A nanobody against a LysR family regulator, round by round

The surface this nanobody covers is a largely helical face of a LysR family transcriptional regulator from Enterobacteriaceae. Aromatic and aliphatic side chains lie there among polar ones, beside the target's N-terminal tail. Every structure and binding effect described here is computed, and none is measured.

Target: MIDWNDYNYFALIADEGSYSQAALRAGVSKSVLSRRMAALEERLGVRLIQRTTRRLALTAAGEQFAVECRALVAQGERARAVVMAAQGKPTGNAARQRAGIYG

Starting nanobody: QVQLVESGGGLVQAGGSLRLSCVVSGSISGLNVMGWYRQAPGKQRELVAAIFESGFALYVDSVKGRFTISKDNAKKTVYLQMNSLKPEDTADYFCNLQIFGYEYENVWGQGTQVTVSS

Computed backbone of the complex, before any changes:
Amino acid sequence: MIDWNDYNYFALIADEGSYSQAALRAGVSKSVLSRRMAALEERLGVRLIQRTTRRLALTAAGEQFAVECRALVAQGERARAVVMAAQGKPTGNAARQRAGIYG
Amino acid sequence: QVQLVESGGGLVQAGGSLRLSCVVSGSISGLNVMGWYRQAPGKQRELVAAIFESGFALYVDSVKGRFTISKDNAKKTVYLQMNSLKPEDTADYFCNLQIFGYEYENVWGQGTQVTVSS
Repeated sequence: MIDWNDYNYFALIADEGSYSQAALRAGVSKSVLSRRMAALEERLGVRLIQRTTRRLALTAAGEQFAVECRALVAQGERARAVVMAAQGKPTGNAARQRAGIYG
Repeated sequence: QVQLVESGGGLVQAGGSLRLSCVVSGSISGLNVMGWYRQAPGKQRELVAAIFESGFALYVDSVKGRFTISKDNAKKTVYLQMNSLKPEDTADYFCNLQIFGYEYENVWGQGTQVTVSS
């Protein structure tokens, strides 16, 4: 099953061009990230990241998937920003009052 | 509330074809990914195909060249055209919708059975 984390992690890998840098941004270890991407490829039956290069490179399918992952992540980030603004986070007295409601 | 209803399953001989349909009811409030998954008895549910808003589609290796995912936005329907069916394709087939809107939503249909006889 493809979940939100798979889309986000793959977008970071594509943006950074490096497992190490993507793992730092994702807040996970390089080994966790590598295993998740291998598992994703296995579930899809599609190679997204080239296996035989010493540096990270995407396959043609991987490049297309990265475009889609970036779009989904950007949409999710925009939606969360709207929610945060509606909850009044961190801009004024009303924001602090509503934040207390959710604890 | 978004709901998914699958149809088009049934019994078919090996080598035959079926087209599954999944109708989406309700409002979709963001970008989405639609897909078909299947679950054979005693196995985990696995991806078959996924289609993105752009029309980009992914397929598992076992169905490439035989299955085609497509959608009709006007009818709010996603399809799975299954050709050259094999007994190994026998499973419950489930429609899935992931919505990247105000909240992330992951919606499943109830499934439609496909049985491929040898």

Residues are numbered sequentially along each chain, with no antibody numbering scheme. Each round mutates the binder's parent sequence, meaning the best design so far, and is judged against it.

Round 1. Problem: The mutation is Y to P at position 104, in CDR3, where the tyrosine only grazes target W4. What is the predicted consequence for binding? Solution: Predicted binding is reduced, so the parent stays. The variant has no reliable pose. Losing so light a contact explains little, but proline may restrict the loop's backbone.

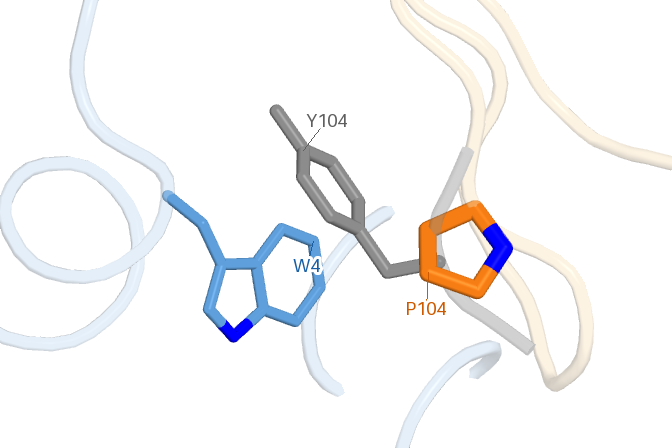
Y to P at position 104 beside target W4, with the old side chain gray, the new one orange and target residues blue, as in all the close-ups. Only one of the repeated predictions is pictured each time, with dashes for its possible hydrogen bonds; some don't hold up in repeat predictions, and the text doesn't count them.

Round 2. Problem: Next is E to G at position 103, a CDR3 residue with no steady hold on the target. Is the variant predicted to bind more or less avidly? Solution: About equally avidly in the model, and the parent is unchanged. The glycine just brushes target A79, and the glutamate seems to contribute little.

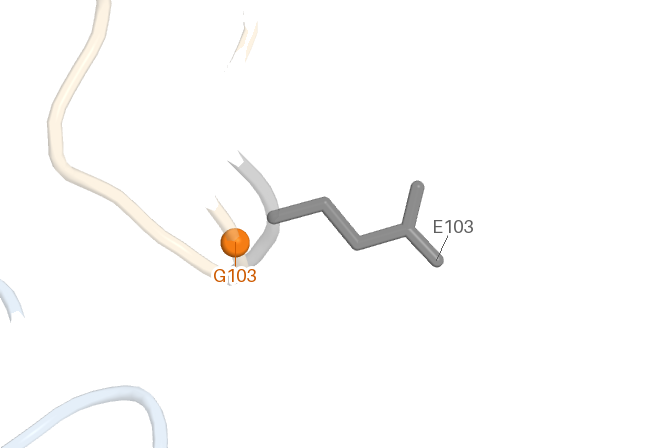
E to G at position 103, with no target residue near enough to draw.

Round 3. Problem: In CDR1, the binder's L31 rests against target A71, L72 and Q75. L to P at position 31: keep or toss? Solution: Keep; predicted binding improves, and this becomes the parent sequence. Proline touches only Q75, but contacts shift elsewhere. Binder V33 reaches target Y7, and binder L47 moves from target L44 to I2, while binder Q98 meets target M1 and loses its hydrogen bond to Y7. A compact, rigid residue may help the whole binder settle.

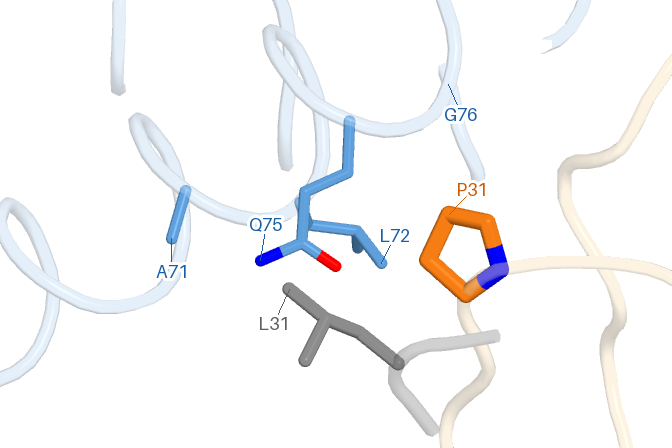
L to P at position 31, with target A71, L72, Q75 and G76.

Round 4. Problem: Three mutations come together: S to V at position 54, F to I at position 100 and Y to N at position 102. In CDR2, the serine hydrogen-bonds to target E68. In CDR3, the phenylalanine contacts target W4, Y7, L72 and Y102, and the binder's tyrosine contacts target R80, V83, M84 and Q87. Is the variant expected to bind less well than the parent? Solution: Yes, much weaker binding is predicted, with no dependable pose, and the parent stands. Valine's side chain cannot hydrogen-bond to E68, but the blame cannot be divided among the three.

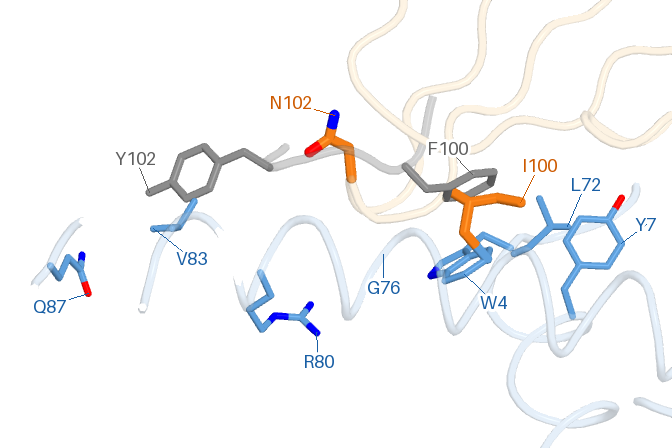
F to I at position 100 and Y to N at position 102, with target W4, Y7, L72, R80, V83 and Q87.

Round 5. Problem: The binder's L58, in CDR2, lies against target L44 and F65. Is predicted binding lost with L to I at position 58? Solution: No, it is predicted to be preserved, and the parent keeps its leucine. Isoleucine touches the same pair, so this hydrophobic patch appears to accept either shape.

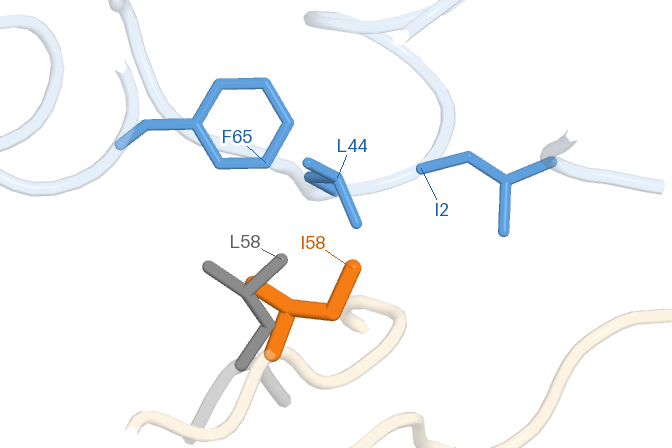
L to I at position 58, with target I2, L44 and F65.

Round 6. Problem: This round combines E to Q at position 53, F to Y at position 56 and Y to V at position 104. The glutamate skims target Q75, the phenylalanine leans on target Q64 and E68, and the tyrosine now rests on target Y102. Does the set reduce modelled affinity? Solution: Yes, predicted affinity decreases, and the set is dropped. Binder Y56 keeps both partners, Q53 has none, and V104 meets target W4 instead. Binder F100 also loses target Y102. A disturbed CDR3 is a plausible cause, though no mutation is isolated.

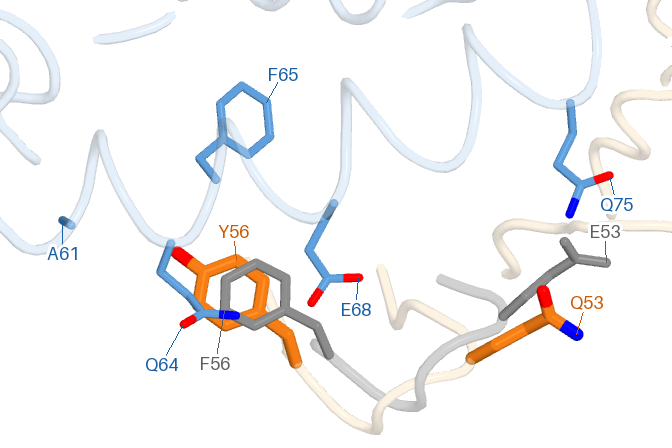
F to Y at position 56 and E to Q at position 53, with target Q64, F65, E68 and Q75.

Round 7. Problem: Y to P at position 104 is now tried on the P31 parent, where the tyrosine contacts target Y102. What does the model expect for binding? Solution: Predicted binding is greatly reduced, so the tyrosine stays. Proline sits against target W4, while binder F100 loses both its packing and its backbone hydrogen bond with target Y102. The ring at 104 may help hold that end of the target against CDR3.

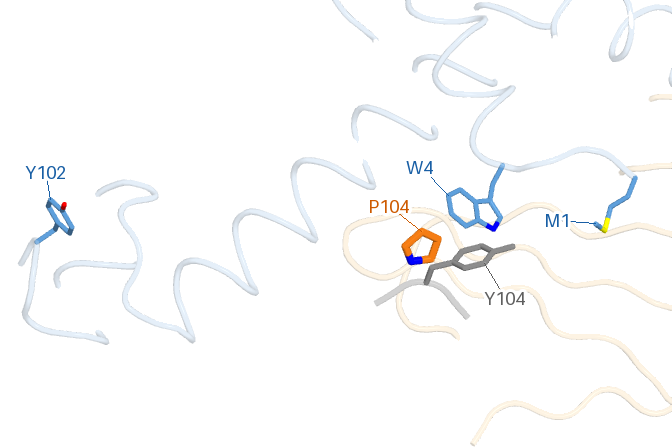
Y to P at position 104, with target M1, W4 and Y102.

Round 8. Problem: The mutations are F to M at position 52, F to S at position 56 and E to N at position 103. In CDR2, F52 covers target Y7, F65 and E68, and F56 covers target Q64 and E68. The glutamate lightly touches target Y102. Is predicted binding more or less avid? Solution: Far less avid in the model, with no convincing pose, and the parent remains. Removing two rings from CDR2 probably strips away much of its packing surface, although the separate effects are unknown.

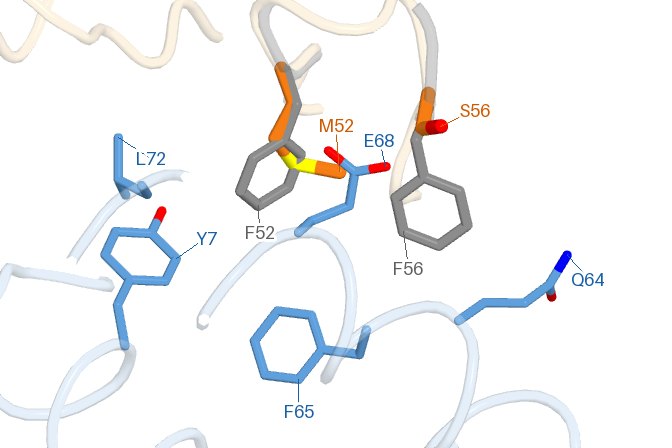
F to M at position 52 and F to S at position 56, overlaid on the parent's pose, with target Y7, Q64, F65 and E68.

Round 9. Problem: Consider L to I at position 58, F to G at position 100 and Y to E at position 102. The leucine touches target L44 and F65, the phenylalanine target W4, Y7, L72 and Y102, and the binder's tyrosine target R80, V83, M84 and Q87. Keep or toss? Solution: Keep; modelled binding improves, and all three enter the parent sequence. Binder I58 adds target Y7, G100 hardly touches anything, and E102 retains only target V83. In the framework, V60 meets target R43 and D61 forms a backbone hydrogen bond with it. Binder Q98 switches its hydrogen bond from the backbone of target I2 to that of W4. A slimmer CDR3 may let the framework sit closer. The isoleucine was neutral alone, which points toward the CDR3 changes without proving it.

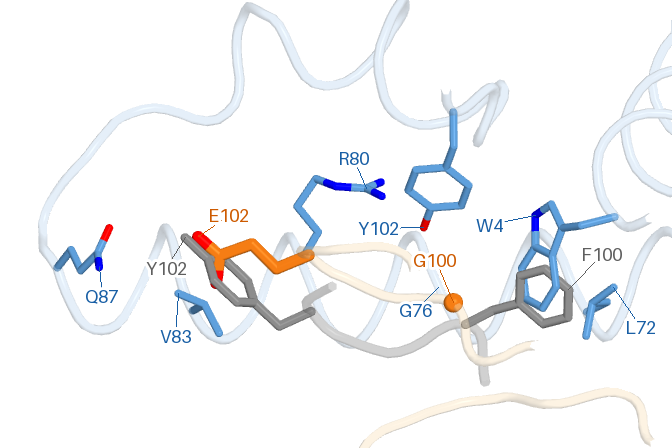
Y to E at position 102 and F to G at position 100, with target W4, L72, R80, V83, Q87 and Y102.

Round 10. Problem: In this parent, binder Y104 contacts both W4 and Y102 of the target. Is Y to P at position 104 expected to weaken binding? Solution: Yes, weaker binding is predicted, and the mutation is dropped. Proline keeps only W4, and the framework's V60 and D61 let go of target R43. A change in CDR3 seems able to unseat the far side of the interface.

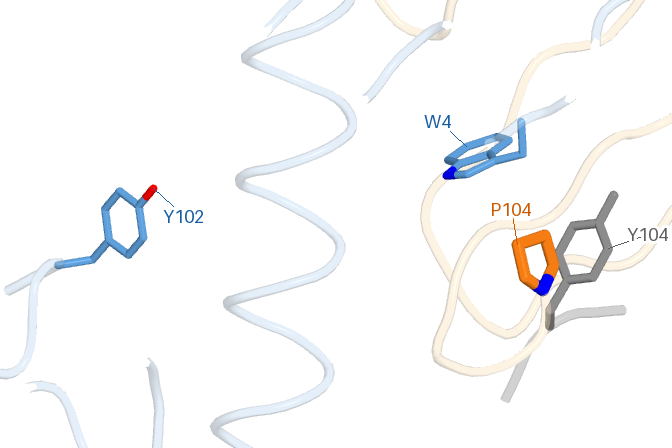
Y to P at position 104, with target W4 and Y102.

Round 11. Problem: The binder's F52 spans target Y7, F65 and E68. Is modelled binding lost with F to D at position 52? Solution: Yes, predicted binding declines sharply, and the phenylalanine stays. No reliable pose emerges. Aspartate probably fails to cover the two target rings, and it would put a negative charge beside E68.

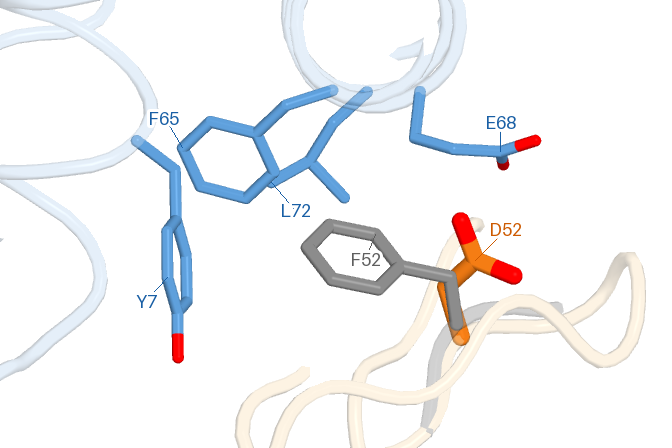
F to D at position 52, overlaid on the parent's pose, with target Y7, F65, E68 and L72.

Round 12. Problem: The binder's S54 hydrogen-bonds to target E68. Does S to N at position 54 reduce predicted affinity? Solution: Yes, computed affinity decreases, so the serine stays. Asparagine still bonds to E68, while binder G101 loses a backbone hydrogen bond to target R80. The local contacts do not explain the result, though a larger side chain may nudge the binder.

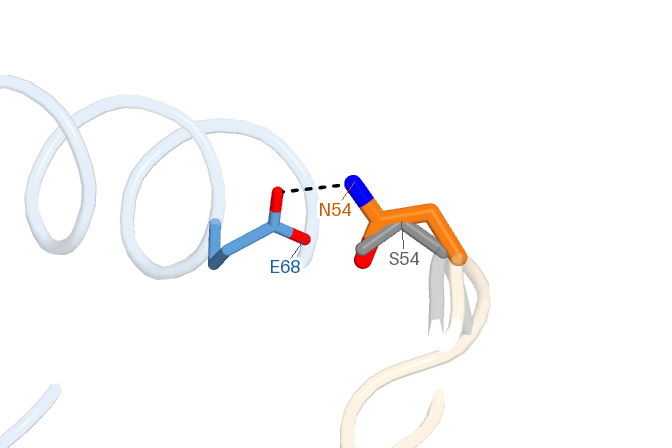
S to N at position 54, with the parent overlaid on the variant's pose beside target E68.

Round 13. Problem: This variant carries F to Q at position 52, G to L at position 100 and Y to W at position 104. The phenylalanine sits on target Y7, F65 and E68. The glycine brushes target W4 and Y102, which the tyrosine contacts more fully. What is the predicted effect? Solution: Computed binding is greatly reduced, with no trustworthy pose, and the parent is retained. Losing the ring at 52 is a suspect, given round 11, but added bulk in CDR3 could also matter.

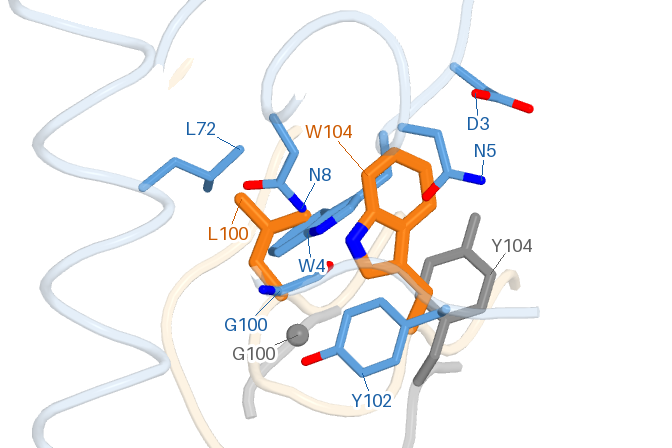
Y to W at position 104 and G to L at position 100, overlaid on the parent's pose, with target D3, W4, L72 and Y102.

Round 14. Problem: Now come F to W at position 56, G to T at position 100 and Y to R at position 104. The phenylalanine contacts target Q64, F65 and E68, while the glycine grazes and the tyrosine presses on target W4 and Y102. More or less avid, by prediction? Solution: The variant is predicted to be far less avid, and none of the three is carried forward. Binder W56 keeps its partners, and R104 keeps only target W4. Binder T100 gains packing on target W4 and Y7 and a hydrogen bond to the L72 backbone. However, the pose shifts: binder Y37 and L47 lose target I2, and F52 loses target Y7. The new contacts may come at the expense of the overall fit.

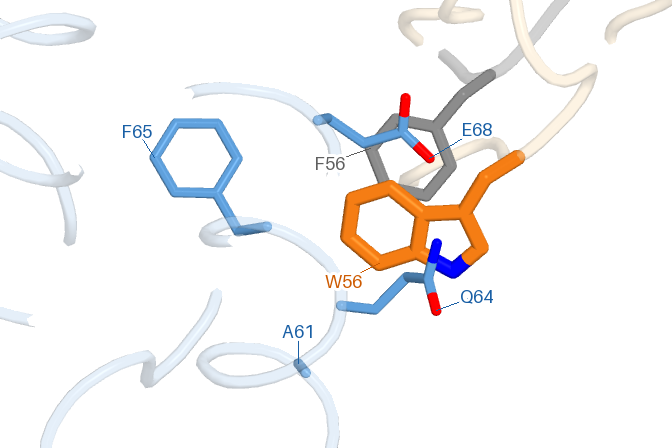
F to W at position 56, with target A61, Q64, F65 and E68.

Round 15. Problem: The backbone of binder G101, in CDR3, hydrogen-bonds to target R80 and Y102. G to A at position 101: keep or toss? Solution: Toss; predicted binding worsens greatly. Alanine makes no steady contact, binder D61 loses its bond to target R43, and binder I58 leaves target Y7. The loop may need a backbone shape that only glycine adopts easily.

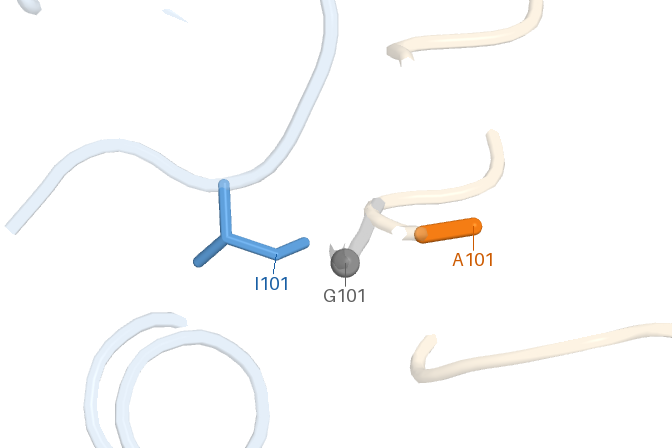
G to A at position 101, with the parent overlaid on the variant's pose beside target I101.

Round 16. Problem: Binder P31 now touches target W4 and Q75, and P to L at position 31 restores the starting residue. Is this variant expected to bind less well than the parent? Solution: Yes, far weaker binding is predicted, and proline stays. The variant finds no credible pose. Together with round 3, this suggests that proline's compactness or stiffness suits this spot.

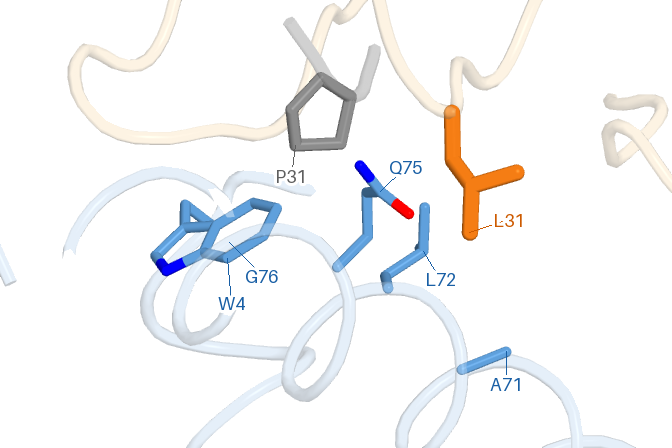
P to L at position 31, with target W4, A71, L72, Q75 and G76.

Round 17. Problem: In CDR3, binder Q98 lies against target D3 and W4 and hydrogen-bonds to the W4 backbone. Is computed binding lost with Q to I at position 98? Solution: No, the model predicts a gain, and this becomes the parent sequence. Isoleucine nestles against target W4 and Y7, and the pose shifts so that binder P31 reaches target L72. Binder G101 loses both its hydrogen bonds, and binder Y104 leaves target Y102. Hydrophobic packing on two aromatic rings apparently outweighs those losses.

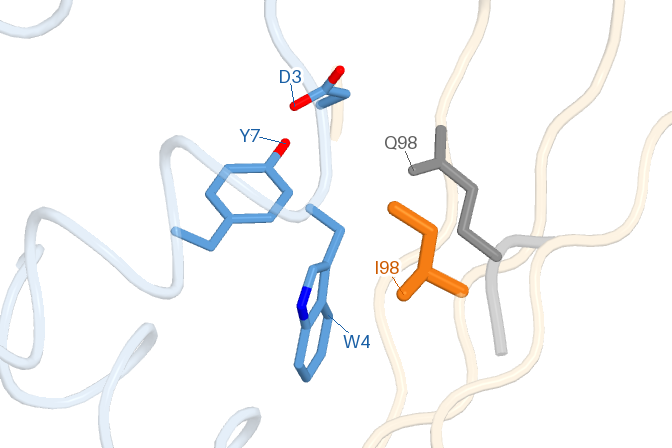
Q to I at position 98, with target D3, W4 and Y7.

Round 18. Problem: The binder's N106, in CDR3, has no steady partner on the target. Does N to E at position 106 reduce modelled affinity? Solution: No, predicted affinity holds about steady, and the parent is unchanged. Glutamate finds no steady partner either, so the added charge probably sits outside the interface.

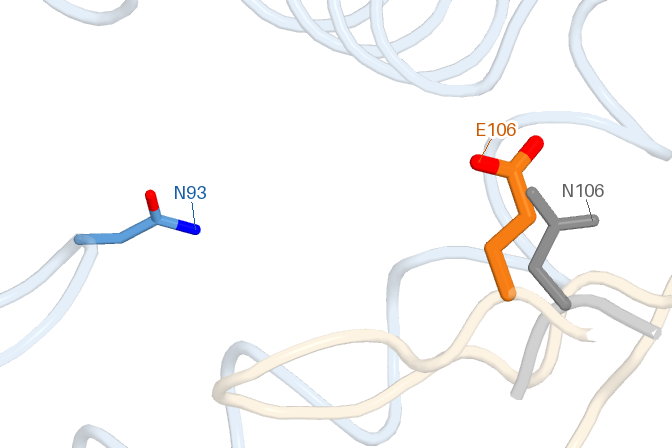
N to E at position 106, with target N93.

The best design is the one from round 17, carrying P31, I58, I98, G100 and E102. It is predicted to bind far better than the starting nanobody, with a confidently modelled interface.

Final nanobody: QVQLVESGGGLVQAGGSLRLSCVVSGSISGPNVMGWYRQAPGKQRELVAAIFESGFAIYVDSVKGRFTISKDNAKKTVYLQMNSLKPEDTADYFCNLIIGGEEYENVWGQGTQVTVSS

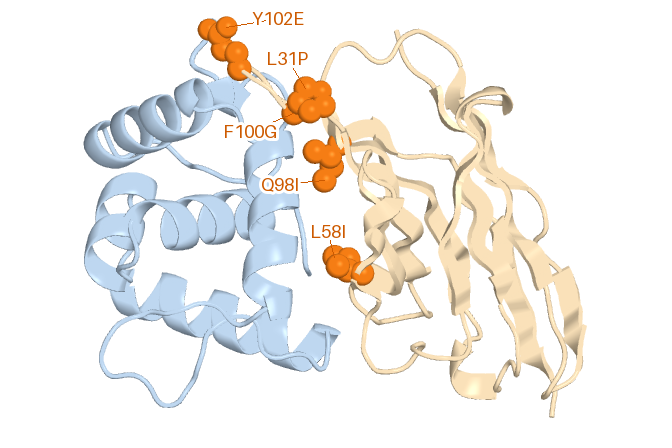
The whole final complex, with the target pale blue, the binder pale orange and the side chains that differ from the start as orange spheres.

So what does this target want from a binder? The predictions favor hydrophobic cover for target W4, Y7, L44, F65 and L72. Binder F52 lies across target Y7 and F65, with the ring of F56 alongside and either leucine or isoleucine at 58. Isoleucine at 98 suits target W4 and Y7 better than glutamine does. Proline is preferred to leucine at 31, where it joins binder V33 on target L72.

Around that core, the predictions favor a small hydrogen-bonding serine at 54 for target E68, and tyrosine at 104, which ends up against target W4 and N93. The framework contributes too: binder Y37, R45 and L47 hold target M1 and I2, while V60, D61 and K64 engage target residues 43 to 45. Glycine is favored at 101, apparently for loop shape, since its hydrogen bonds prove dispensable. G100 and E102 are supported only as part of a combination.

The predictions argue against aspartate at 52, asparagine at 54, alanine at 101 and proline at 104. Larger residues at 100 deserve caution, although they are never tested alone, while the single changes at 103 and 106 make little difference. Across these models, how the whole binder sits seems to matter more than how much any one side chain touches.